# Antibody mutations against an Actinomycetes helix-turn-helix domain-containing protein

The target was a helix-turn-helix domain-containing protein from Actinomycetes.

Target sequence: MSEAADRNPRVRLTSSSETGRAALATTDAAYYIGLAPATLKKWRVTGDGPPYVKIGTRIVYLVEDLHAWLLAHRIK

Starting antibody Fv, numbered sequentially along each chain: VH: EVQLEESGPELVKPGASVKISCKASGYSLTLYYTNWLRQKPGQGLEWIGWVARTNTEYNEKFKDKATLTADTSSSIVYMHLSSLTSDDNAVYFCTRRFSFNGMDYWGEGTLLTVSS VL: DILMTQTPLSLPVSLGDQASISCRSSQSLLNILGNNLLEWYLQKPGQSPTLLIYKASNRASGVPDRFSGSGSGTDFTLKISRVEAEDLGVYYCFQHVELPGTFGAGTKLEVK

Predicted structure:
Amino acid sequence: MSEAADRNPRVRLTSSSETGRAALATTDAAYYIGLAPATLKKWRVTGDGPPYVKIGTRIVYLVEDLHAWLLAHRIK
Amino acid sequence: EVQLEESGPELVKPGASVKISCKASGYSLTLYYTNWLRQKPGQGLEWIGWVARTNTEYNEKFKDKATLTADTSSSIVYMHLSSLTSDDNAVYFCTRRFSFNGMDYWGEGTLLTVSS
Amino acid sequence: DILMTQTPLSLPVSLGDQASISCRSSQSLLNILGNNLLEWYLQKPGQSPTLLIYKASNRASGVPDRFSGSGSGTDFTLKISRVEAEDLGVYYCFQHVELPGTFGAGTKLEVK
């Protein structure tokens, strides 16, 4: 009957001040790091962007990875 | 300290396959793309491809030759080379890349010798 | 594929000389963020390559300031202000703006 319900897990950010997903699709991931979605798509090919995860045919970015990627770009 | 430790030299017969490993220590593979390169004796460097988690991209020249995989839990990256011939005689390097910052740490290289 | 042309292919020097190595690409190496995705590597005999310069002009960690990179678009230069014995080896330029990433043929820096 409702087998489709098993395929829609909502993963939330558990930070003390926020609610949200632990994984973001390309458009939301690009906005999270302040770039255009087309930039992330290009970087998936060249290997220059944040890491990503494939789940079947879907591509998602883990929020913790996006955050770590942003922090690592700070030059000391 | 950051290190990439490649498996040792390989001597194999034509037609065989080989799997070269690259063990990463001192960092997490999570943010890095592990790149593989080839250098034939007395020649320059060629880019083979990269792997990050289950994602890969290949130089089309090597698509039918090389398969890259990563085991993030053990911090080991693998390159499988198939249908070997003497044209595959080379040193194979693994190296890591973060974003635009270049390939800053390299394995020592794995010498592959294909002989009859 | 982007062709990377290095000149010269062999560069004999006396220690203490300035050295200059050119790398030209068949297409612009600027990405959409305005970075030139050109890198320089040194390979000493029997060793793995080491990163010298990334994004055309940024020295990698631990690289002496006698190394400098410059250029934009399709024309790039690596300069060594005072060559030391430890600088001898083969220098490669590399682009990663498009797949496949490609190297120049190398410039061998050697004592004359």

Every structure and outcome here comes from computational prediction, and none was measured at the bench.

## Round 1

Mutating S to Y at heavy-chain position 99 made predicted binding much weaker than in the starting design. The serine, in CDR-H3, had hydrogen-bonded to the target's H73 and to the backbone of D48, linking a helix to a loop. With tyrosine, the antibody could not be placed reliably on the target. Both side chains carry a hydroxyl, but tyrosine holds it beyond a large ring, which probably did not fit the space.

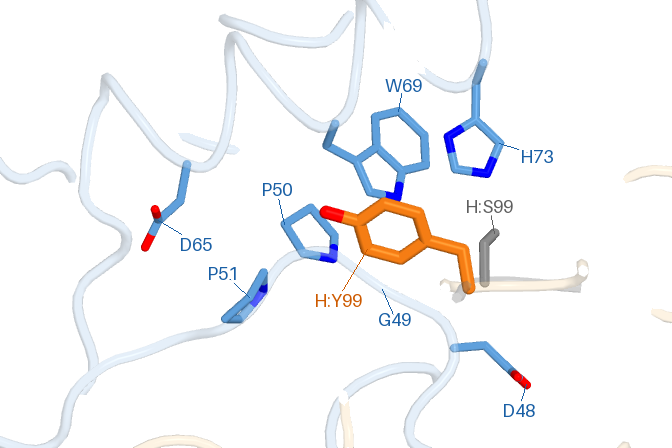
S to Y at heavy-chain position 99, with the old side chain in gray, the new one in orange and target residues, including D48, W69 and H73, in blue. In every panel, a dashed line is a polar contact in that particular model; some don't hold up in repeat predictions, and the text doesn't count them.

## Round 2

Predicted binding became stronger with A to N at heavy-chain position 52. The alanine, in CDR-H2, had made no consistent contact, and the asparagine only grazed the target's P51 and Y52. Elsewhere, heavy-chain Y33 gained packing against P51, and heavy-chain F100 against H73. The longer side chain may have helped its neighbors settle onto the target, since its own contacts seem too light to explain the gain. This became the best design so far.

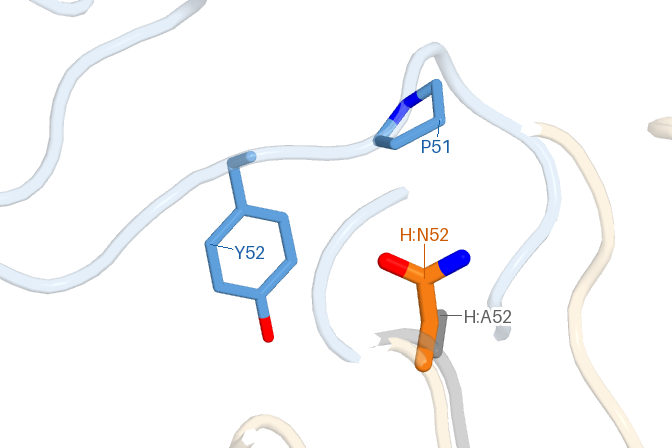
A to N at heavy-chain position 52, with target residues P51 and Y52.

## Round 3

This round combined F to I at heavy-chain position 98, S to D at heavy-chain position 99 and L to W at light-chain position 99. Predicted binding was far weaker than in the best design so far, and no dependable complex emerged.

Heavy-chain F98 had rested against the target's helical W69, A72 and H73, and light-chain L99 against V45. Isoleucine lacks the broad aromatic face, tryptophan needs more room than leucine, and aspartate would bring negative charge near the target's D48. Any of these could have contributed.

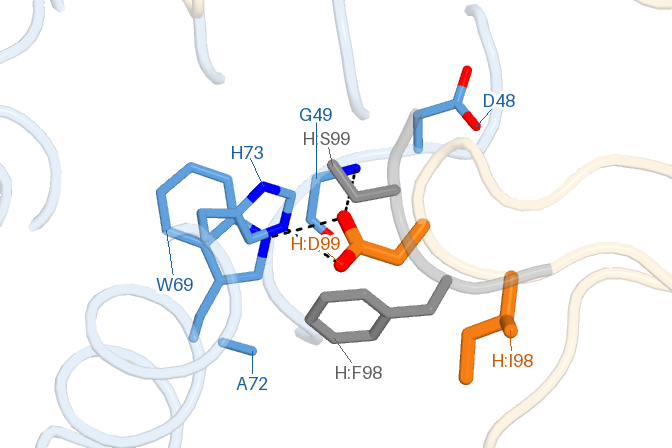
S to D at heavy-chain position 99 and F to I at heavy-chain position 98, with target residues D48, W69, A72 and H73.

## Round 4

S to T at heavy-chain position 99 weakened predicted binding. Threonine kept the hydrogen bonds to the target's H73 and D48 backbone and added packing against H73, while light-chain I32 lost its packing against the target's T39. The local contacts do not explain the decline, though the extra methyl group may have nudged the antibody into a poorer fit. Serine was retained.

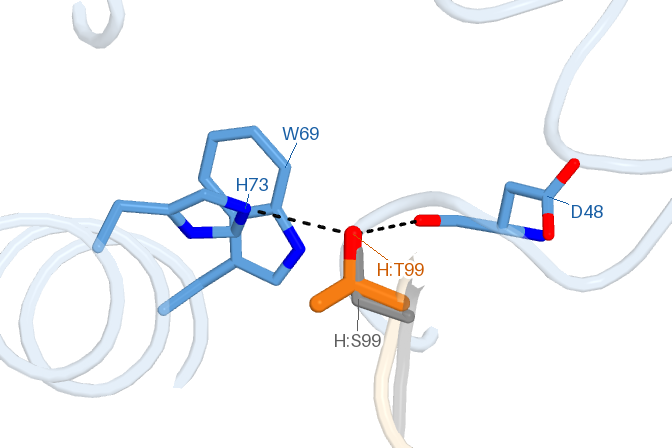
S to T at heavy-chain position 99, with target residues D48, W69 and H73.

## Round 5

With S to R at heavy-chain position 99, predicted binding was again much weaker. The serine's hydrogen bonds gave way to an arrangement too uncertain to interpret. Arginine could in principle pair with the target's D48, but it is long and bulky. Taken with tyrosine and threonine, the result suggested that this position had little room for anything larger than serine.

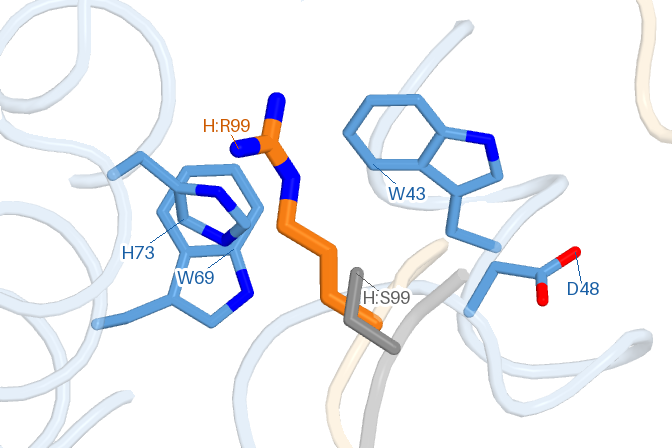
S to R at heavy-chain position 99, with target residues W43, D48, W69 and H73.

## Round 6

R to Y at heavy-chain position 53, N to G at heavy-chain position 55 and V to T at light-chain position 97 together left predicted binding far weaker, with no trustworthy binding geometry.

In CDR-H2, R53 had formed a salt bridge with the target's D65 and leaned on V53 in a strand, while N55 had lain against Y52 and hydrogen-bonded to its backbone. Tyrosine cannot supply that charge, and glycine has no side chain to offer. Light-chain V97 had only brushed the target's K42 and T46, so the heavy-chain losses seem the likelier cause, although they were not tested separately.

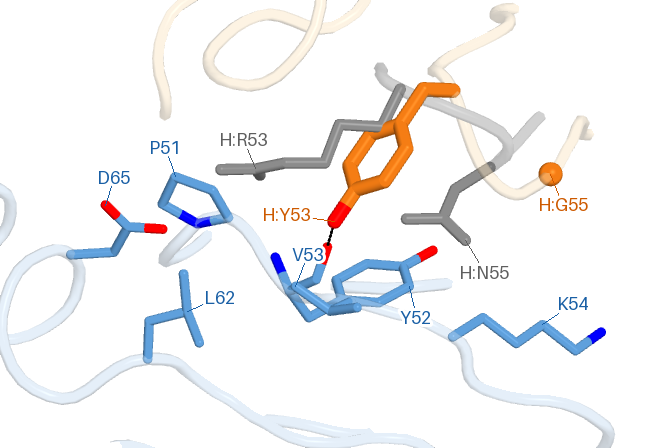
R to Y at heavy-chain position 53 and N to G at heavy-chain position 55, with target residues including Y52, V53 and D65.

## Round 7

The next variant carried E to Q at heavy-chain position 57, F to L at heavy-chain position 100 and V to I at light-chain position 97. Its predicted binding was much stronger.

Heavy-chain Q57 lay against the target's V45 as the glutamate had, but without a charge beside that nonpolar residue. Heavy-chain L100 kept the packing against the target's W43 and D48 and gave up H73. Light-chain I97, in CDR-L3, now hydrogen-bonded through its own backbone to the target's K42.

Other contacts shifted too. Heavy-chain R97 gained a salt bridge with D48, and heavy-chain S99 gained packing against H73 while losing its bond to the D48 backbone. Light-chain L33 reached the target's L35, and light-chain I32 loosened from T39. The smaller leucine may have let CDR-H3 reseat and pair its arginine with D48, but no single mutation can take the credit. All three were carried forward in the best design so far.

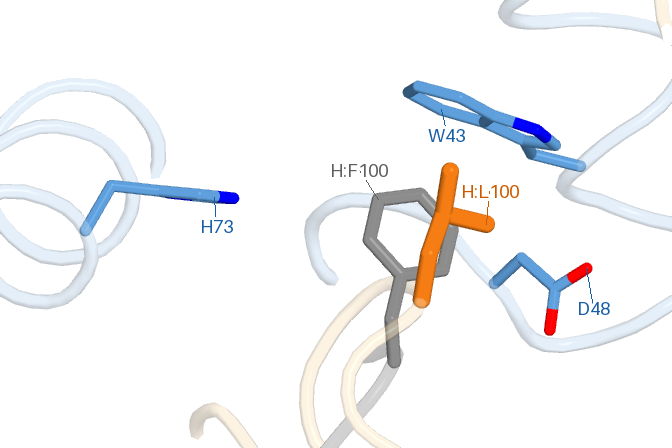
F to L at heavy-chain position 100, with target residues W43, D48 and H73.

## Round 8

I to Q at light-chain position 97 left predicted binding essentially unchanged. Glutamine made the same backbone hydrogen bond to the target's K42. A contact made through the main chain can survive a change of side chain, which probably explains why a polar residue served as well as a hydrophobic one. Isoleucine stayed.

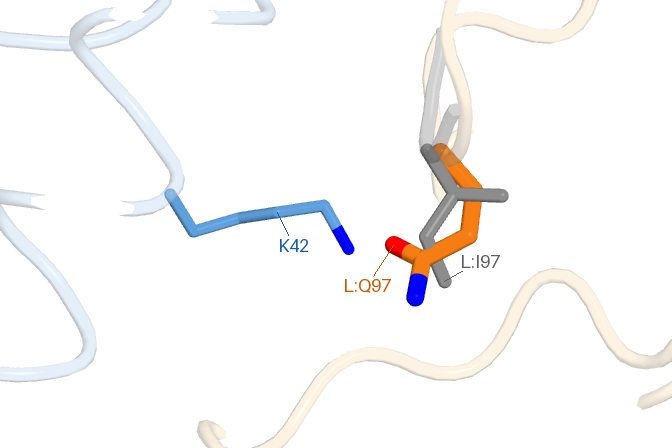
I to Q at light-chain position 97, with target residue K42.

## Round 9

Combining L to I at heavy-chain position 31, N to D at heavy-chain position 52 and H to F at light-chain position 96 made predicted binding much weaker. The modelled complex was unreliable.

Heavy-chain L31, in CDR-H1, had nestled against the target's P51, A68 and W69, where isoleucine's different branching might fit less well. Heavy-chain N52 had only skimmed P51, and aspartate added a charge there. Light-chain H96 had hydrogen-bonded to the target's D48, which a phenylalanine ring cannot do. Their individual effects could not be separated.

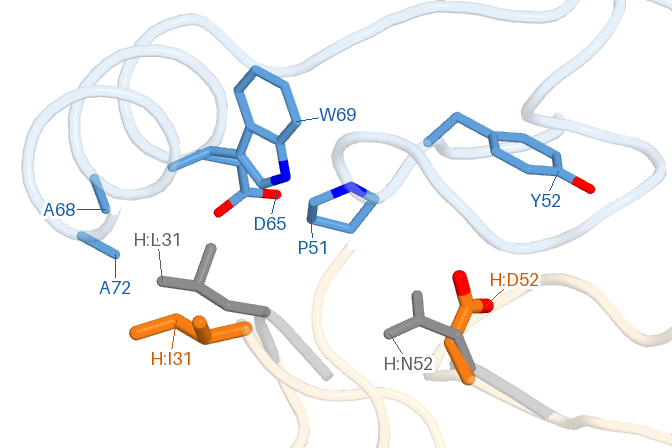
L to I at heavy-chain position 31 and N to D at heavy-chain position 52, laid onto the earlier design's pose, with target residues including P51, A68 and W69.

## Round 10

Predicted binding fell sharply after L to S at heavy-chain position 31, Q to Y at heavy-chain position 57 and I to L at light-chain position 32. No convincing docking remained.

Serine is small and polar, and would cover little of the P51, A68 and W69 surface that leucine had occupied on the target. Tyrosine put a large ring where glutamine had met the target's V45. Light-chain I32 had been in only glancing contact with T39, making its conservative replacement a less likely cause.

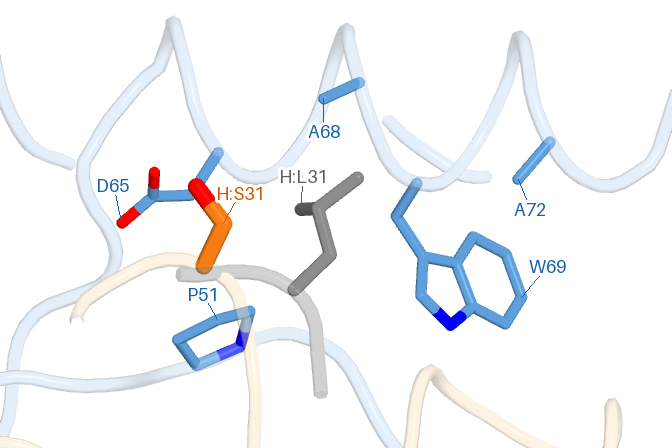
L to S at heavy-chain position 31, with target residues including P51, A68 and W69.

## Round 11

Y to G at heavy-chain position 33 and S to G at heavy-chain position 99 came with L to E at light-chain position 99. The result was far weaker predicted binding and an ill-defined interface.

Heavy-chain Y33 had covered G47 and P51 in the target's loop and hydrogen-bonded to the P50 backbone. Heavy-chain S99 had sat against W69 and H73, bonding to the latter. Glycines would remove those side-chain contacts and loosen both CDRs, while glutamate would set a charge against the target's V45. Any or all could have mattered.

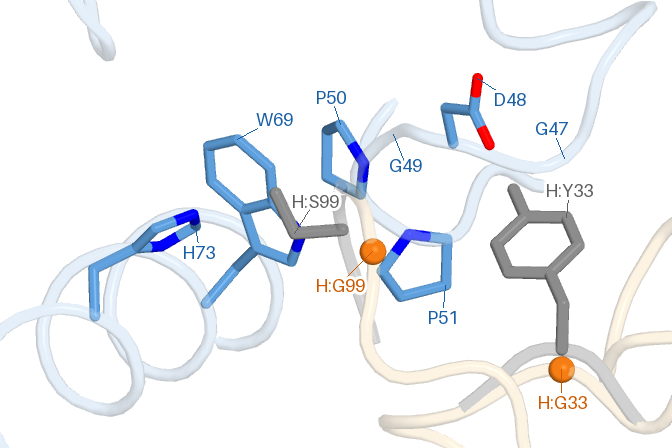
Y to G at heavy-chain position 33 and S to G at heavy-chain position 99, laid onto the earlier design's pose, with target residues including G47, P50, P51 and H73.

## Round 12

This variant had F to V at heavy-chain position 98, S to V at heavy-chain position 99 and Y to L at light-chain position 54. It was predicted to bind much more weakly, and its placement was uncertain.

Valine would span less of the target's W69, A72 and H73 than phenylalanine had, and could not reproduce serine's hydrogen bond to H73. Light-chain Y54, a framework residue, had no regular contact with the target, though an indirect effect cannot be excluded.

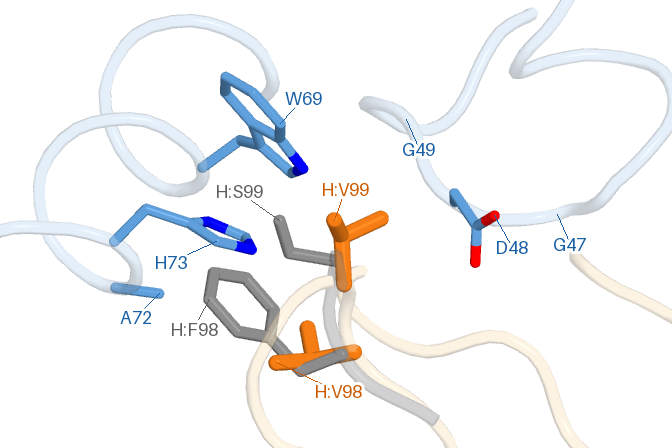
S to V at heavy-chain position 99 and F to V at heavy-chain position 98, with target residues including W69, A72 and H73.

## Round 13

N to H at heavy-chain position 52, R to G at heavy-chain position 97 and H to R at light-chain position 96 greatly weakened predicted binding, leaving no credible model of the complex.

Heavy-chain R97 and light-chain H96 had both engaged the target's D48, through a salt bridge and a hydrogen bond respectively. The new light-chain arginine evidently did not rescue the combination, perhaps because a charge must be properly positioned to help. The histidine at heavy-chain position 52 also added bulk near the target's P51.

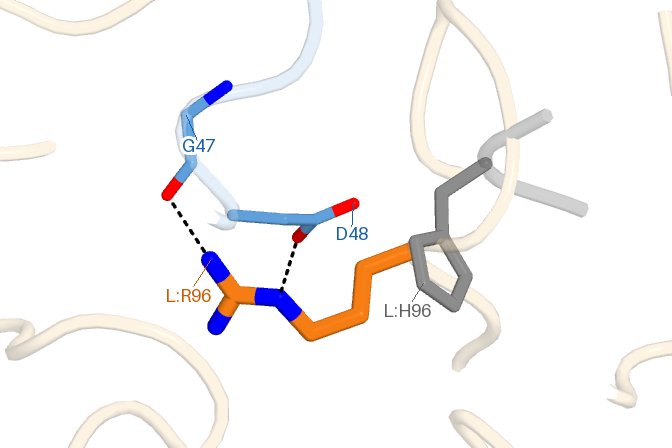
H to R at light-chain position 96, with target residues G47 and D48.

## Round 14

Three heavy-chain mutations, Q to H at position 57, S to R at position 99 and L to M at position 100, gave much weaker predicted binding. The antibody's position could not be resolved with confidence.

The original residues had met the target at V45, at W69 and H73, and at W43 and D48, respectively. Arginine at position 99 had been damaging alone in round 5 and may have been enough here, so little can be concluded about histidine or methionine.

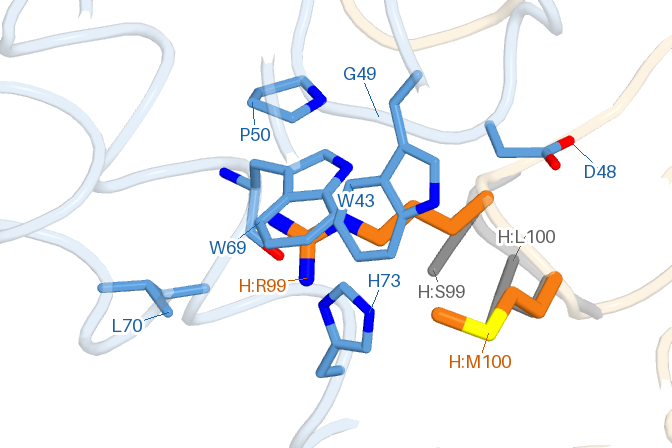
S to R at heavy-chain position 99 and L to M at heavy-chain position 100, laid onto the earlier design's pose, with target residues including W43, D48, W69 and H73.

## Round 15

In the heavy chain, R to F at position 53, F to D at position 98 and L to I at position 100 produced a large drop in predicted binding. Again, no reliable geometry was found.

Phenylalanine could not keep arginine's salt bridge to the target's D65, and aspartate put a small charged group where an aromatic ring had covered W69, A72 and H73. Isoleucine was a milder change beside the target's W43 and D48, but its effect remained unknown.

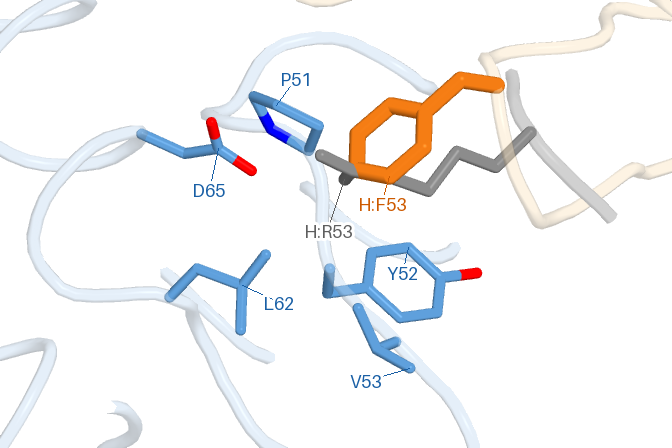
R to F at heavy-chain position 53, with target residues including V53 and D65.

## Round 16

On its own, H to S at light-chain position 96 made predicted binding much weaker. Histidine had hydrogen-bonded to the target's D48, whereas serine made only faint contact with T46 and D48. Serine can donate a hydrogen bond, but was probably too short to make this one. That reading also fits the combinations containing phenylalanine or arginine here, neither of which reproduces histidine's geometry.

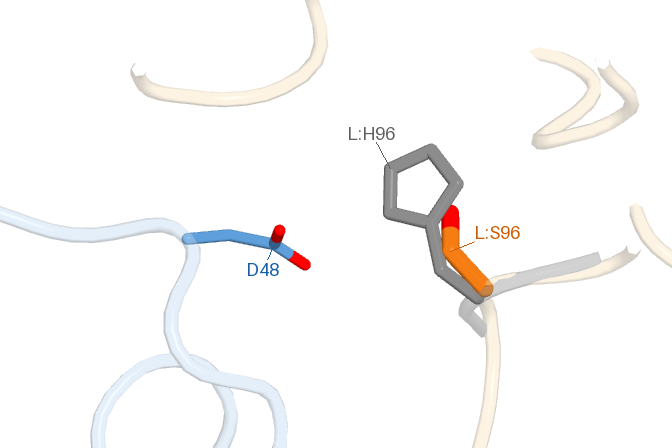
H to S at light-chain position 96, with target residue D48.

## The final design

The best design overall came from round 7, with a confidently modelled interface and much stronger predicted binding than the start. It carried A to N at position 52, E to Q at position 57 and F to L at position 100 in the heavy chain, plus V to I at light-chain position 97.

Final sequences: VH: EVQLEESGPELVKPGASVKISCKASGYSLTLYYTNWLRQKPGQGLEWIGWVNRTNTQYNEKFKDKATLTADTSSSIVYMHLSSLTSDDNAVYFCTRRFSLNGMDYWGEGTLLTVSS VL: DILMTQTPLSLPVSLGDQASISCRSSQSLLNILGNNLLEWYLQKPGQSPTLLIYKASNRASGVPDRFSGSGSGTDFTLKISRVEAEDLGVYYCFQHIELPGTFGAGTKLEVK

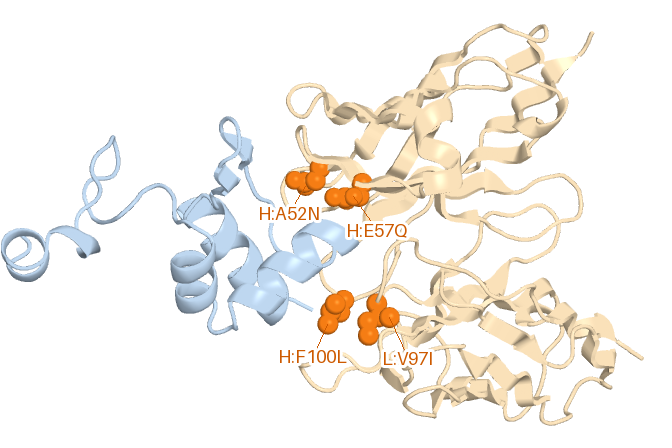
The whole final complex, with the target in pale blue, the binder in pale orange and side chains that differ from the start as orange spheres.

## What this target wants from a binder

The predictions favor well-placed polar partners for the target's D48: histidine at light-chain position 96, supported by a single mutation, and arginine at heavy-chain position 97, which made a salt bridge in the best design. Beside the target's H73, they favor a small serine at heavy-chain position 99.

The modelled interface also rests on nonpolar packing. Heavy-chain L31 and F98 cover the target's W69 and its neighbors, heavy-chain L100 and light-chain L33 meet W43, and light-chain L99 and a neutral heavy-chain Q57 meet V45. Heavy-chain Y33, W50 and N55 combine packing with hydrogen bonds to the target's backbone between V45 and Y52. Heavy-chain R53 and light-chain E98 complement the target's D65 and K42. These preferences are less certain, because the positions were changed only in groups or not at all.

The predictions favor asparagine over alanine at heavy-chain position 52 and accept isoleucine or glutamine at light-chain position 97. They argue most clearly against enlarging heavy-chain S99 or shortening light-chain H96, and more tentatively against removing the aromatic rings of heavy-chain Y33 and F98 or the charges of heavy-chain R53 and R97.